User: The target is a histidine kinase from Methylobacteriaceae, possibly just one domain of it: MTAHEIVDLNRARAALARQCHAITKRMGAIDLAPVSMAEDLTRILLAIEAVDRALVVAGHPYLPPELQAGT

The starting antibody Fv, with heavy (HC) and light (LC) chains each numbered sequentially: VH: QVQLQQSGPGLVKPSGTLSLTCAVSGASISSRYWWSWVRQSPGRGLEWIGGILPGVRTKYSPSLKSRVTMSVDQPKNQFSLHLTSVTAADTAVYYCARMGYNYGYWGQGTLVTVSS VL: DIQLTQSPSSLSVSVGDRVTITCRASQADDVIIAWYQQKPGKAPKLLLYAADELLSGVPSRFSGSGSGTDFTLTISSLQPEDFATYYCQHVHKDFFFGGGTKVEIK

This is the structural model for those sequences.
């Protein structure tokens, strides 16, 4: 995997995490979430997992910002 | 919060083995991040020695590869450096670190002096 | 192995000055650059990754740029706490550091 591909995957991971946050925030504000919203969240979580696996194999694991606060 | 605490002797005899341990708290050593050793001396600056990406690979700097080993002790949540056949050129401050693409958290540093 | 050449090796500057530090890689296109700050007696602290991304909590006066072989760290208006040694690091396949640039008071 090239340096450009690594940077692109890291940026894609950040964009997916922002979308994940937006969806979970909306779901937490309603009593009964539509199935379509749950399906969107599932697709995003699977995409994040796939990107994270690819980054680990490439030797560039991503550290989420929330895990960096403990340094 | 994550803390990296170094331990090991600060004085090593020539031809001996330099051995250091880094104890990790606030995170699991089995986490798939680079757990690395770096050293610093006046004549060489910062020099990456090697690192472990648990379950994926271990990598050593080519200049030190023949003399270095690293290991993980998962039950103790620690990782270690061993550098054999040391000389005065190996005198440096040694750091352990969780260091990678977008992260860099380092231990406090240990001065190791190689002297008779 | 990729070699990183930093310049200058030292700078004498005043508070408020714009500071520019360069890092040149020995090859193009397969390079990912990070920047570290180190104060005497302390471990290095990560400032920027992927050439231009600031870590959370790093002041906005720090910025990075570059591609190919030439990379730059800029401090737009130097503050008293910015006197330190700065290192670039190659973070792809290997984790090698540049030789450092000492930024000191004039």
């Amino acid at each position: 995997m090239t340096a450009h591909e690594i940077v692109d995957l890291n940026r894609a991971r950040a964009a997916l995490a922002r979308q994940c946050h937006a969806i979970t925030k909306r779901m937490g504000a309603i009593d009964l979430a539509p199935v379509s919203m749950a399906e969107d969240l599932t697709r995003i979580l699977l995409a994040i997992e796939a990107v994270d696996r690819a980054l680990v194999v490439a030797g560039h694991p991503y550290l989420p910002p929330e895990l960096q606060a403990g340094t | 919060q994550v803390q990296l605490q170094q331990s090991g002797p600060g004085l090593v005899k020539p031809s001996g083995t330099l051995s250091l341990t880094c104890a990790v708290s606030g995170a699991s050593i089995s986490s798939r991040y680079w757990w690395s050793w770096v050293r610093q001396s006046p004549g060489r600056g910062l020099e990456w020695i090697g690192g472990i990406l648990p379950g994926v690979r271990t990598k050593y700097s080519p200049s030190l590869k023949s003399r270095v080993t690293m290991s993980v002790d998962q039950p103790k949540n620690q990782f270690s450096l061993h550098l054999t056949s040391v000389t005065a050129a190996d005198t440096a401050v040694y750091y352990c670190a969780r260091m990678g693409y977008n992260y860099g958290y380092w231990g406090q540093g240990t001065l190791v002096t190689v002297s008779s | 192995d990729i070699q990183l050449t930093q310049s200058p090796s030292s700078l004498s500057v005043s508070v408020g000055d714009r500071v520019t530090i360069t890092c040149r890689a020995s090859q193009a296109d397969d390079v990912i650059i990070a920047w570290y700050q180190q104060k005497p007696g302390k471990a290095p602290k990560l400032l920027l990754y992927a050439a231009d991304e600031l870590l959370s909590g790093v002041p906005s006066r720090f910025s990075g740029s570059g591609s190919g072989t030439d990379f730059t760290l800029t401090i737009s208006s130097l503050q008293p706490e910015d006197f330190a040694t700065y290192y670039c690091q190659h973070v792809h396949k290997d984790f090698f550091f540049g030789g450092g640039t000492k930024v000191e008071i004039k």

All structures and binding effects here are computed predictions, not measurements. What happens to binding with LC H92Y?

Reply: Predicted binding increases. LC H92, in CDR-L3, rests against target A3 and H60 and hydrogen-bonds to the latter. Tyrosine keeps both neighbours, bonds to target H60 through its own backbone, adds packing on target T2 and I6, and hydrogen-bonds to the target M1 backbone. The larger ring probably covers the target's N-terminus better. This variant becomes the template.

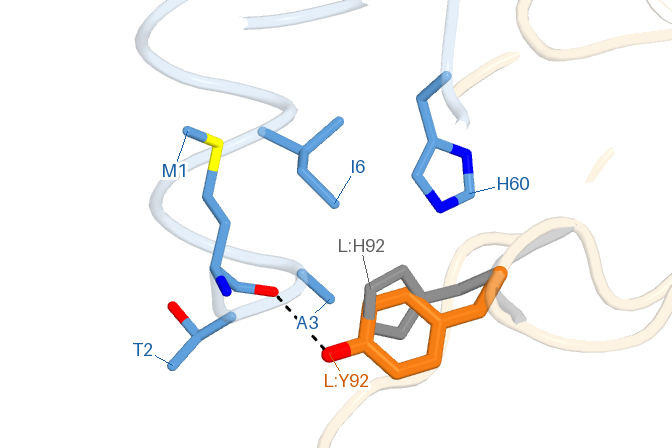
LC H92Y, old side chain gray and new orange, with target M1, T2, A3, I6 and H60 in blue. In every panel, a dashed line is a polar contact in that particular model; the description keeps to bonds found in a majority of the models.

User: Does HC Y33F+V56D+Y105N bind more tightly than the template?

Reply: Yes, it is predicted to bind more tightly. In CDR-H1, HC F33 lies against target P61 and L63, as tyrosine does. HC position 56, in CDR-H2, only grazes target V56 with either side chain. In CDR-H3, HC N105 trades packing on target L63 for a hydrogen bond to the target Q68 backbone. This variant alone cannot apportion the credit, and all three changes enter the template.

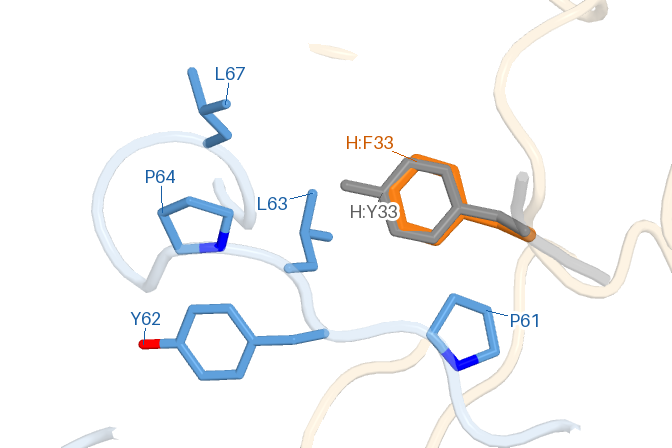
HC Y33F with target P61, Y62, L63, P64 and L67.

User: How does HC K59N affect affinity?

Reply: Predicted affinity falls sharply. Neither side chain at this CDR-H2 position holds a steady target contact. Elsewhere, HC Y103 loses its hydrogen bond to the target P61 backbone while HC N102 gains one to target Q68. These contacts do not explain so large a drop.

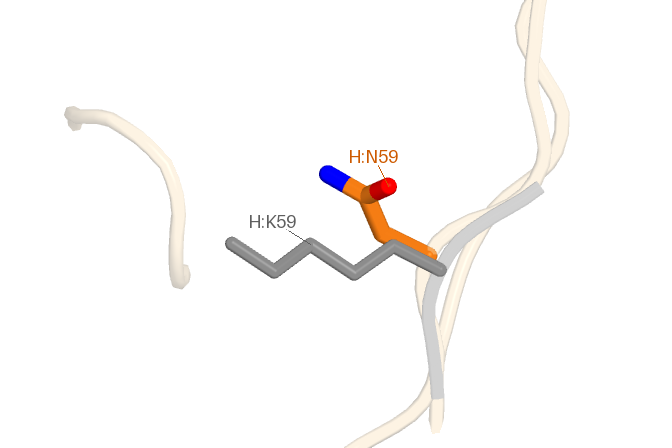
HC K59N, with no target residue close enough to draw.

User: Is binding preserved with HC R57Y?

Reply: It is preserved and improved in the prediction. HC R57, in CDR-H2, hydrogen-bonds to the target V57 backbone, whereas tyrosine makes no lasting contact. The benefit may be indirect: HC Y101 now packs against target H60, and HC G104 and N105 bond to the backbones of target Q68 and L67, although HC Q1 and V2 lose contacts with the target's tail. The change joins the template.

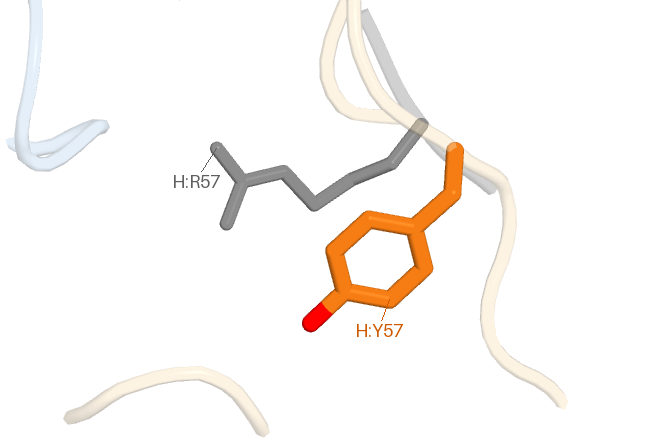
HC R57Y, with the old binder overlaid on the new pose and no target residue close enough to draw.

User: Would HC N102R help or hurt the interaction?

Reply: It is predicted to hurt. Arginine packs against target Q68, which the CDR-H3 asparagine only brushes. However, HC R98 leaves target L63, HC G104 loses its backbone bond, and HC N105 switches from target L67 to Q68. The longer side chain may unsettle the surrounding loop, and the template stays unchanged.

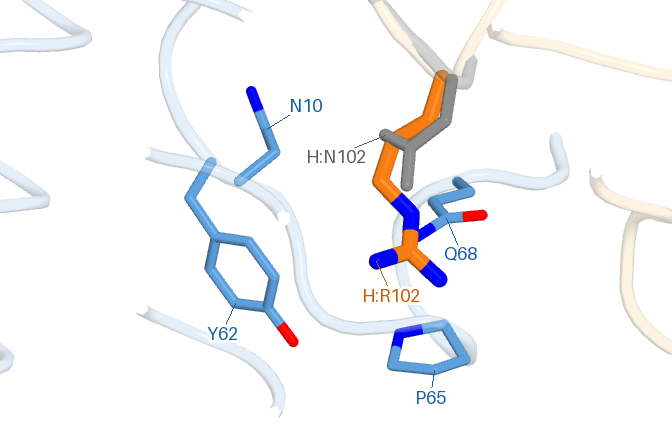
HC N102R with target N10, Y62, P65 and Q68.

User: What happens to binding with HC R98G + LC D30S+Y92F?

Reply: Predicted binding decreases greatly, and the pose shifts. Glycine removes the CDR-H3 arginine's packing on target L63. In CDR-L1, LC S30 loses the aspartate's hydrogen bond to the target A3 backbone. LC F92 retains the ring's packing but has no hydroxyl to bond with target M1. Any of these losses could contribute.

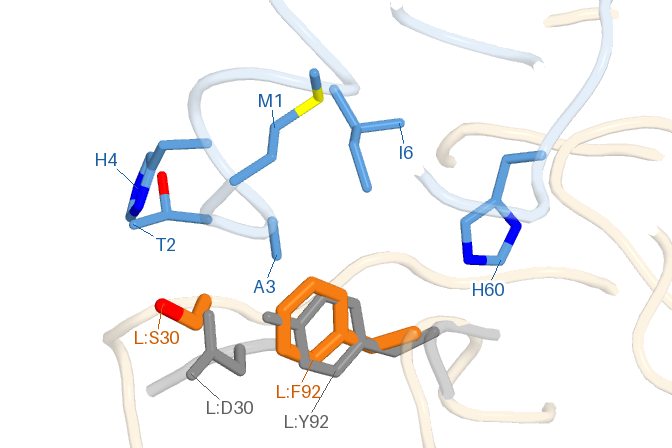
LC D30S+Y92F with target M1, T2, A3, H4, I6 and H60.

User: Does HC G104D + LC Y92F+F95Y bind more tightly than the template?

Reply: No, it is predicted to bind far less tightly. HC D104 loses the glycine's backbone bond to target Q68, perhaps because CDR-H3 has little room for a side chain there. LC F92 loses the bonds to target M1 and H60. LC Y95 only skims target G59 and H60, whereas phenylalanine packs against that histidine. The individual effects cannot be separated.

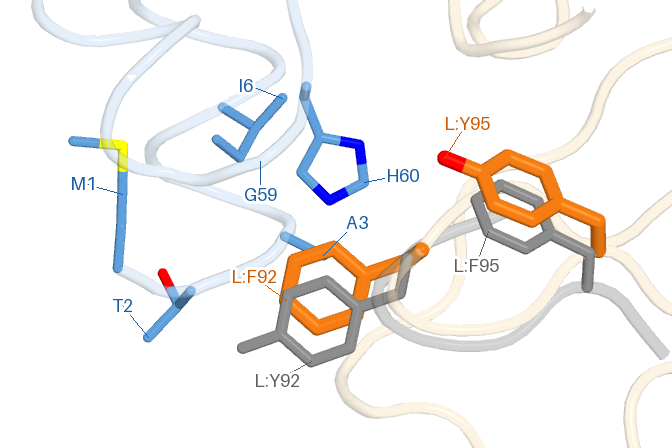
LC Y92F+F95Y with target M1, T2, A3, I6, G59 and H60.

User: Evaluate the effect of HC F33Y on affinity.

Reply: Computed affinity decreases greatly. Both rings sit against target P61 and L63, but with tyrosine, HC R32 loses its hydrogen bonds to the target V56 and V57 backbones, and HC Y101 loses its bond to target H60. The hydroxyl may suit this nonpolar patch poorly and displace nearby contacts. This reversal isolates one of the earlier combined changes and supports keeping HC F33 in the current template.

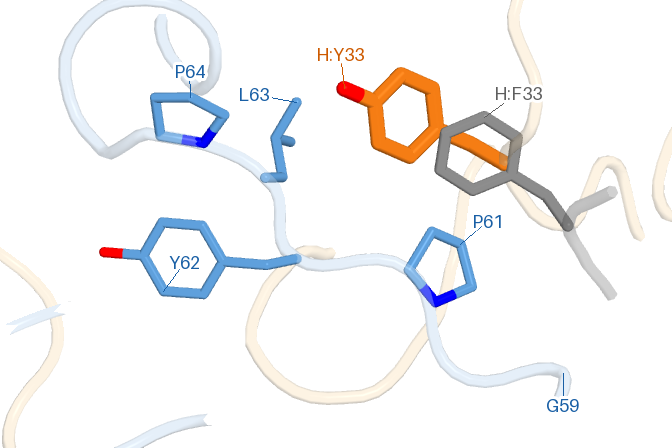
HC F33Y with target G59, P61, Y62, L63 and P64.

User: Is binding preserved with HC R98S?

Reply: No, predicted binding is much reduced. Arginine lies against target L63, while serine makes no stable contact. HC Y103, G104 and N105 also lose their hydrogen bonds to the target backbone. The long side chain probably both supplies packing and supports CDR-H3, which also fits the variant containing HC R98G.

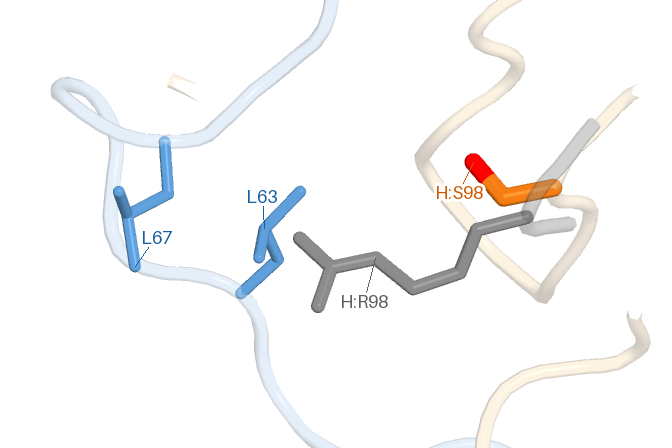
HC R98S with target L63 and L67.

User: Would HC W34T help or hurt?

Reply: It is expected to hurt. Both residues make only glancing contact with target G59, so direct packing explains little. HC R32 loses both bonds to the target backbone, and HC P54 replaces HC L53 against target G59. The bulky tryptophan may hold CDR-H1 and its neighbours in position.

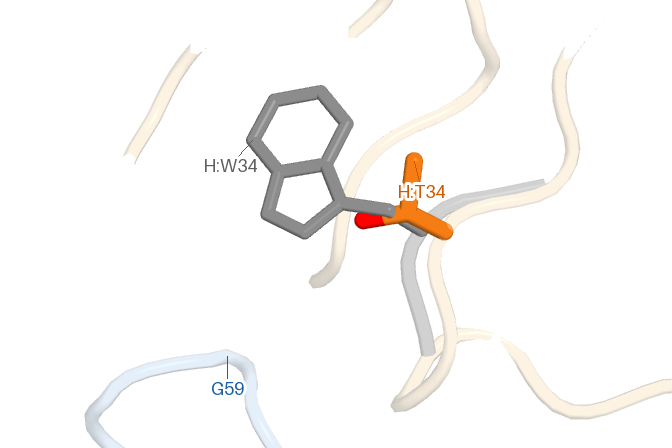
HC W34T with target G59.

User: What happens to binding with HC R32L?

Reply: Modelled binding drops steeply. Leucine preserves this CDR-H1 position's packing on target V56, but loses the hydrogen bonds to the target V56 and V57 backbones. Arginine can donate bonds to exposed carbonyls at a helix end, and nonpolar contact alone appears to be a poor substitute.

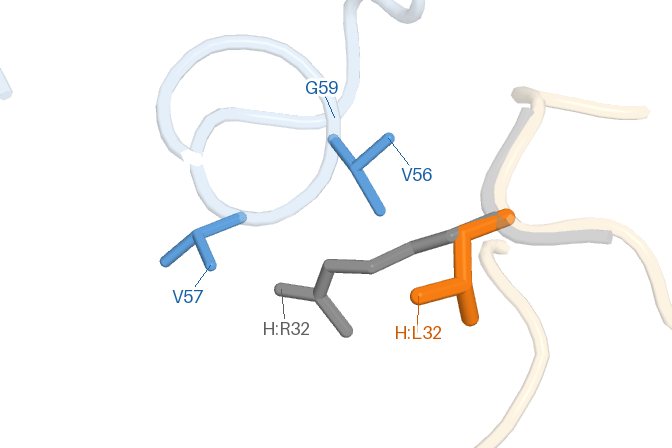
HC R32L with target V56, V57 and G59.

User: Does HC R32K+F33M + LC Y92F bind more tightly than the template?

Reply: No, less tightly, according to the prediction. HC K32 keeps the positive charge and the contact with target V56, but neither of arginine's backbone bonds. HC M33 still covers target P61 and L63, while LC F92 loses the bond to target M1. The missing hydrogen bonds are a plausible cause, though no single change can be blamed.

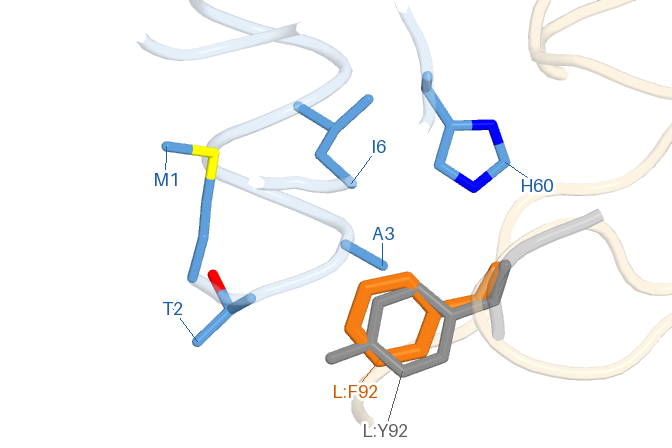
LC Y92F with target M1, T2, A3, I6 and H60.

User: How does HC Y101V affect affinity?

Reply: Predicted affinity is far lower. This CDR-H3 tyrosine spans target I6, V7, N10 and H60, and its backbone bonds to that histidine. Valine retains only the packing on target H60, and HC Y103, G104 and N105 lose their bonds too. It seems too short to bridge the target's N-terminal helix and the neighbouring loop.

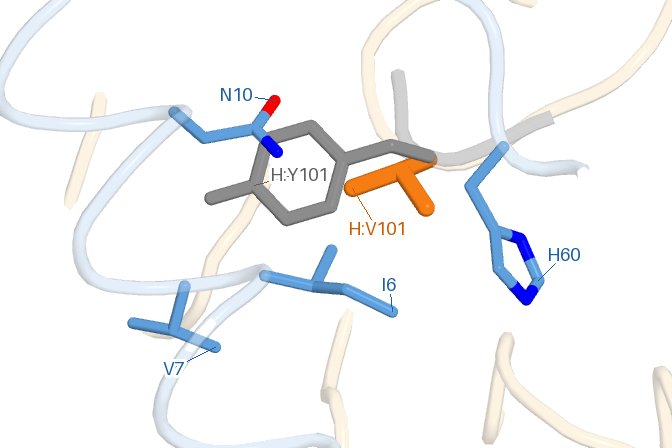
HC Y101V with target I6, V7, N10 and H60.

User: Is binding preserved with LC F95V?

Reply: No, predicted binding is greatly reduced. In the template, this CDR-L3 phenylalanine rests against target H60. The variant has no reliable modelled pose, so its contacts are unknown. A small, branched side chain may be unable to replace the ring's broad surface.

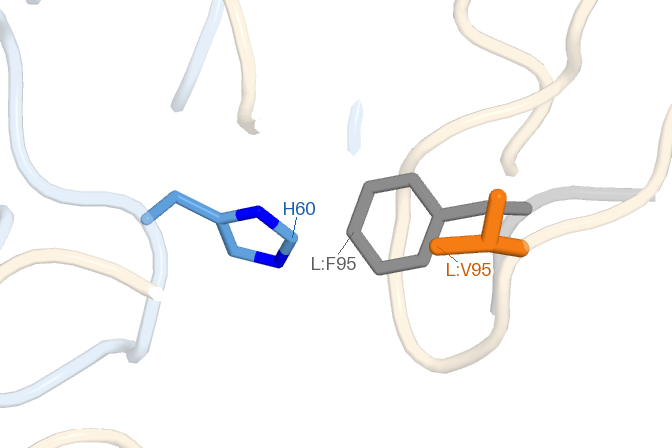
LC F95V with target H60.

User: Would HC Y103D + LC L55F+Y92P help or hurt?

Reply: It is predicted to hurt badly. In the template, HC Y103 bonds to the target P61 backbone and packs against target L63 and Q68. LC L55, in CDR-L2, lightly touches target Q68 and A69, and LC Y92 covers the target's N-terminus. The variant cannot be placed with confidence, so explanations are tentative: two contacting rings disappear, and proline also constrains the CDR-L3 backbone.

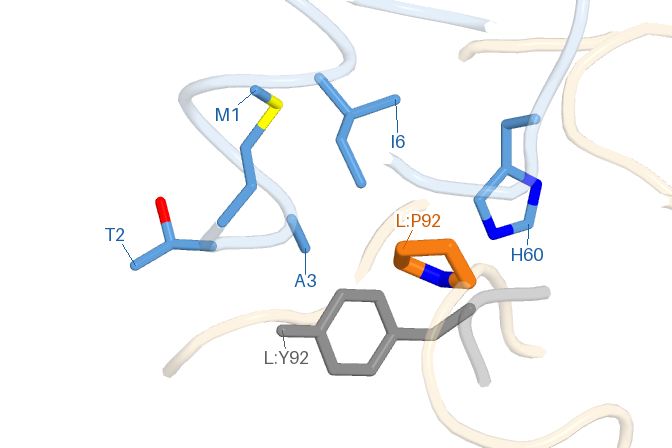
LC Y92P with target M1, T2, A3, I6 and H60.

User: Which design is best overall?

Reply: The template carrying HC Y33F+V56D+R57Y+Y105N + LC H92Y. It is predicted to bind far better than the starting Fv, and its interface is modelled with confidence.

Its sequence: VH: QVQLQQSGPGLVKPSGTLSLTCAVSGASISSRFWWSWVRQSPGRGLEWIGGILPGDYTKYSPSLKSRVTMSVDQPKNQFSLHLTSVTAADTAVYYCARMGYNYGNWGQGTLVTVSS VL: DIQLTQSPSSLSVSVGDRVTITCRASQADDVIIAWYQQKPGKAPKLLLYAADELLSGVPSRFSGSGSGTDFTLTISSLQPEDFATYYCQHVYKDFFFGGGTKVEIK

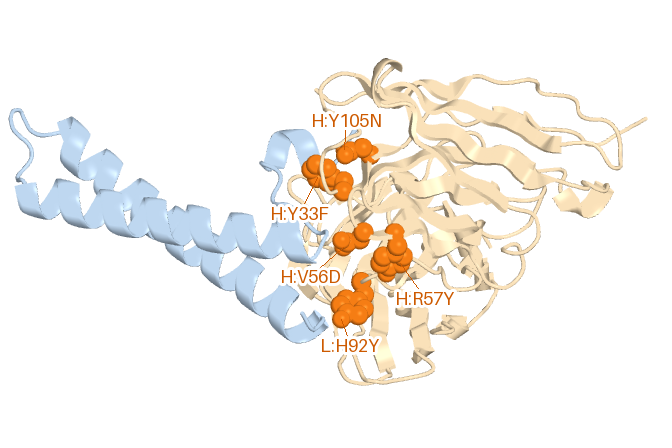
The final complex, target pale blue and binder pale orange, with side chains that differ from the start as orange spheres.

User: What does this target want from a binder?

Reply: The predictions favor aromatic packing combined with hydrogen bonds to the target backbone. At the target's N-terminus and first helix, they favor tyrosines at LC 92 and HC 101, accompanied by nonpolar LC I32 and hydrogen-bonding LC D30. Along the target loop from H60 to L63, they favor rings at LC F95 and HC Y103, a hydroxyl-free ring at HC F33, and the long side chain of HC R98. The backbone of target V56 and V57 suits arginine at HC 32, while HC G104 and N105 bond to target Q68 and L67. Support for LC D30 and HC positions 103 to 105 comes only from contacts and combined changes, and LC I32 is never varied.

The predictions disfavor shrinking the large contact residues, removing their hydrogen-bonding groups, or placing arginine at HC 102. They also favor keeping HC W34, Y57 and K59, which appear to matter despite making little or no direct contact.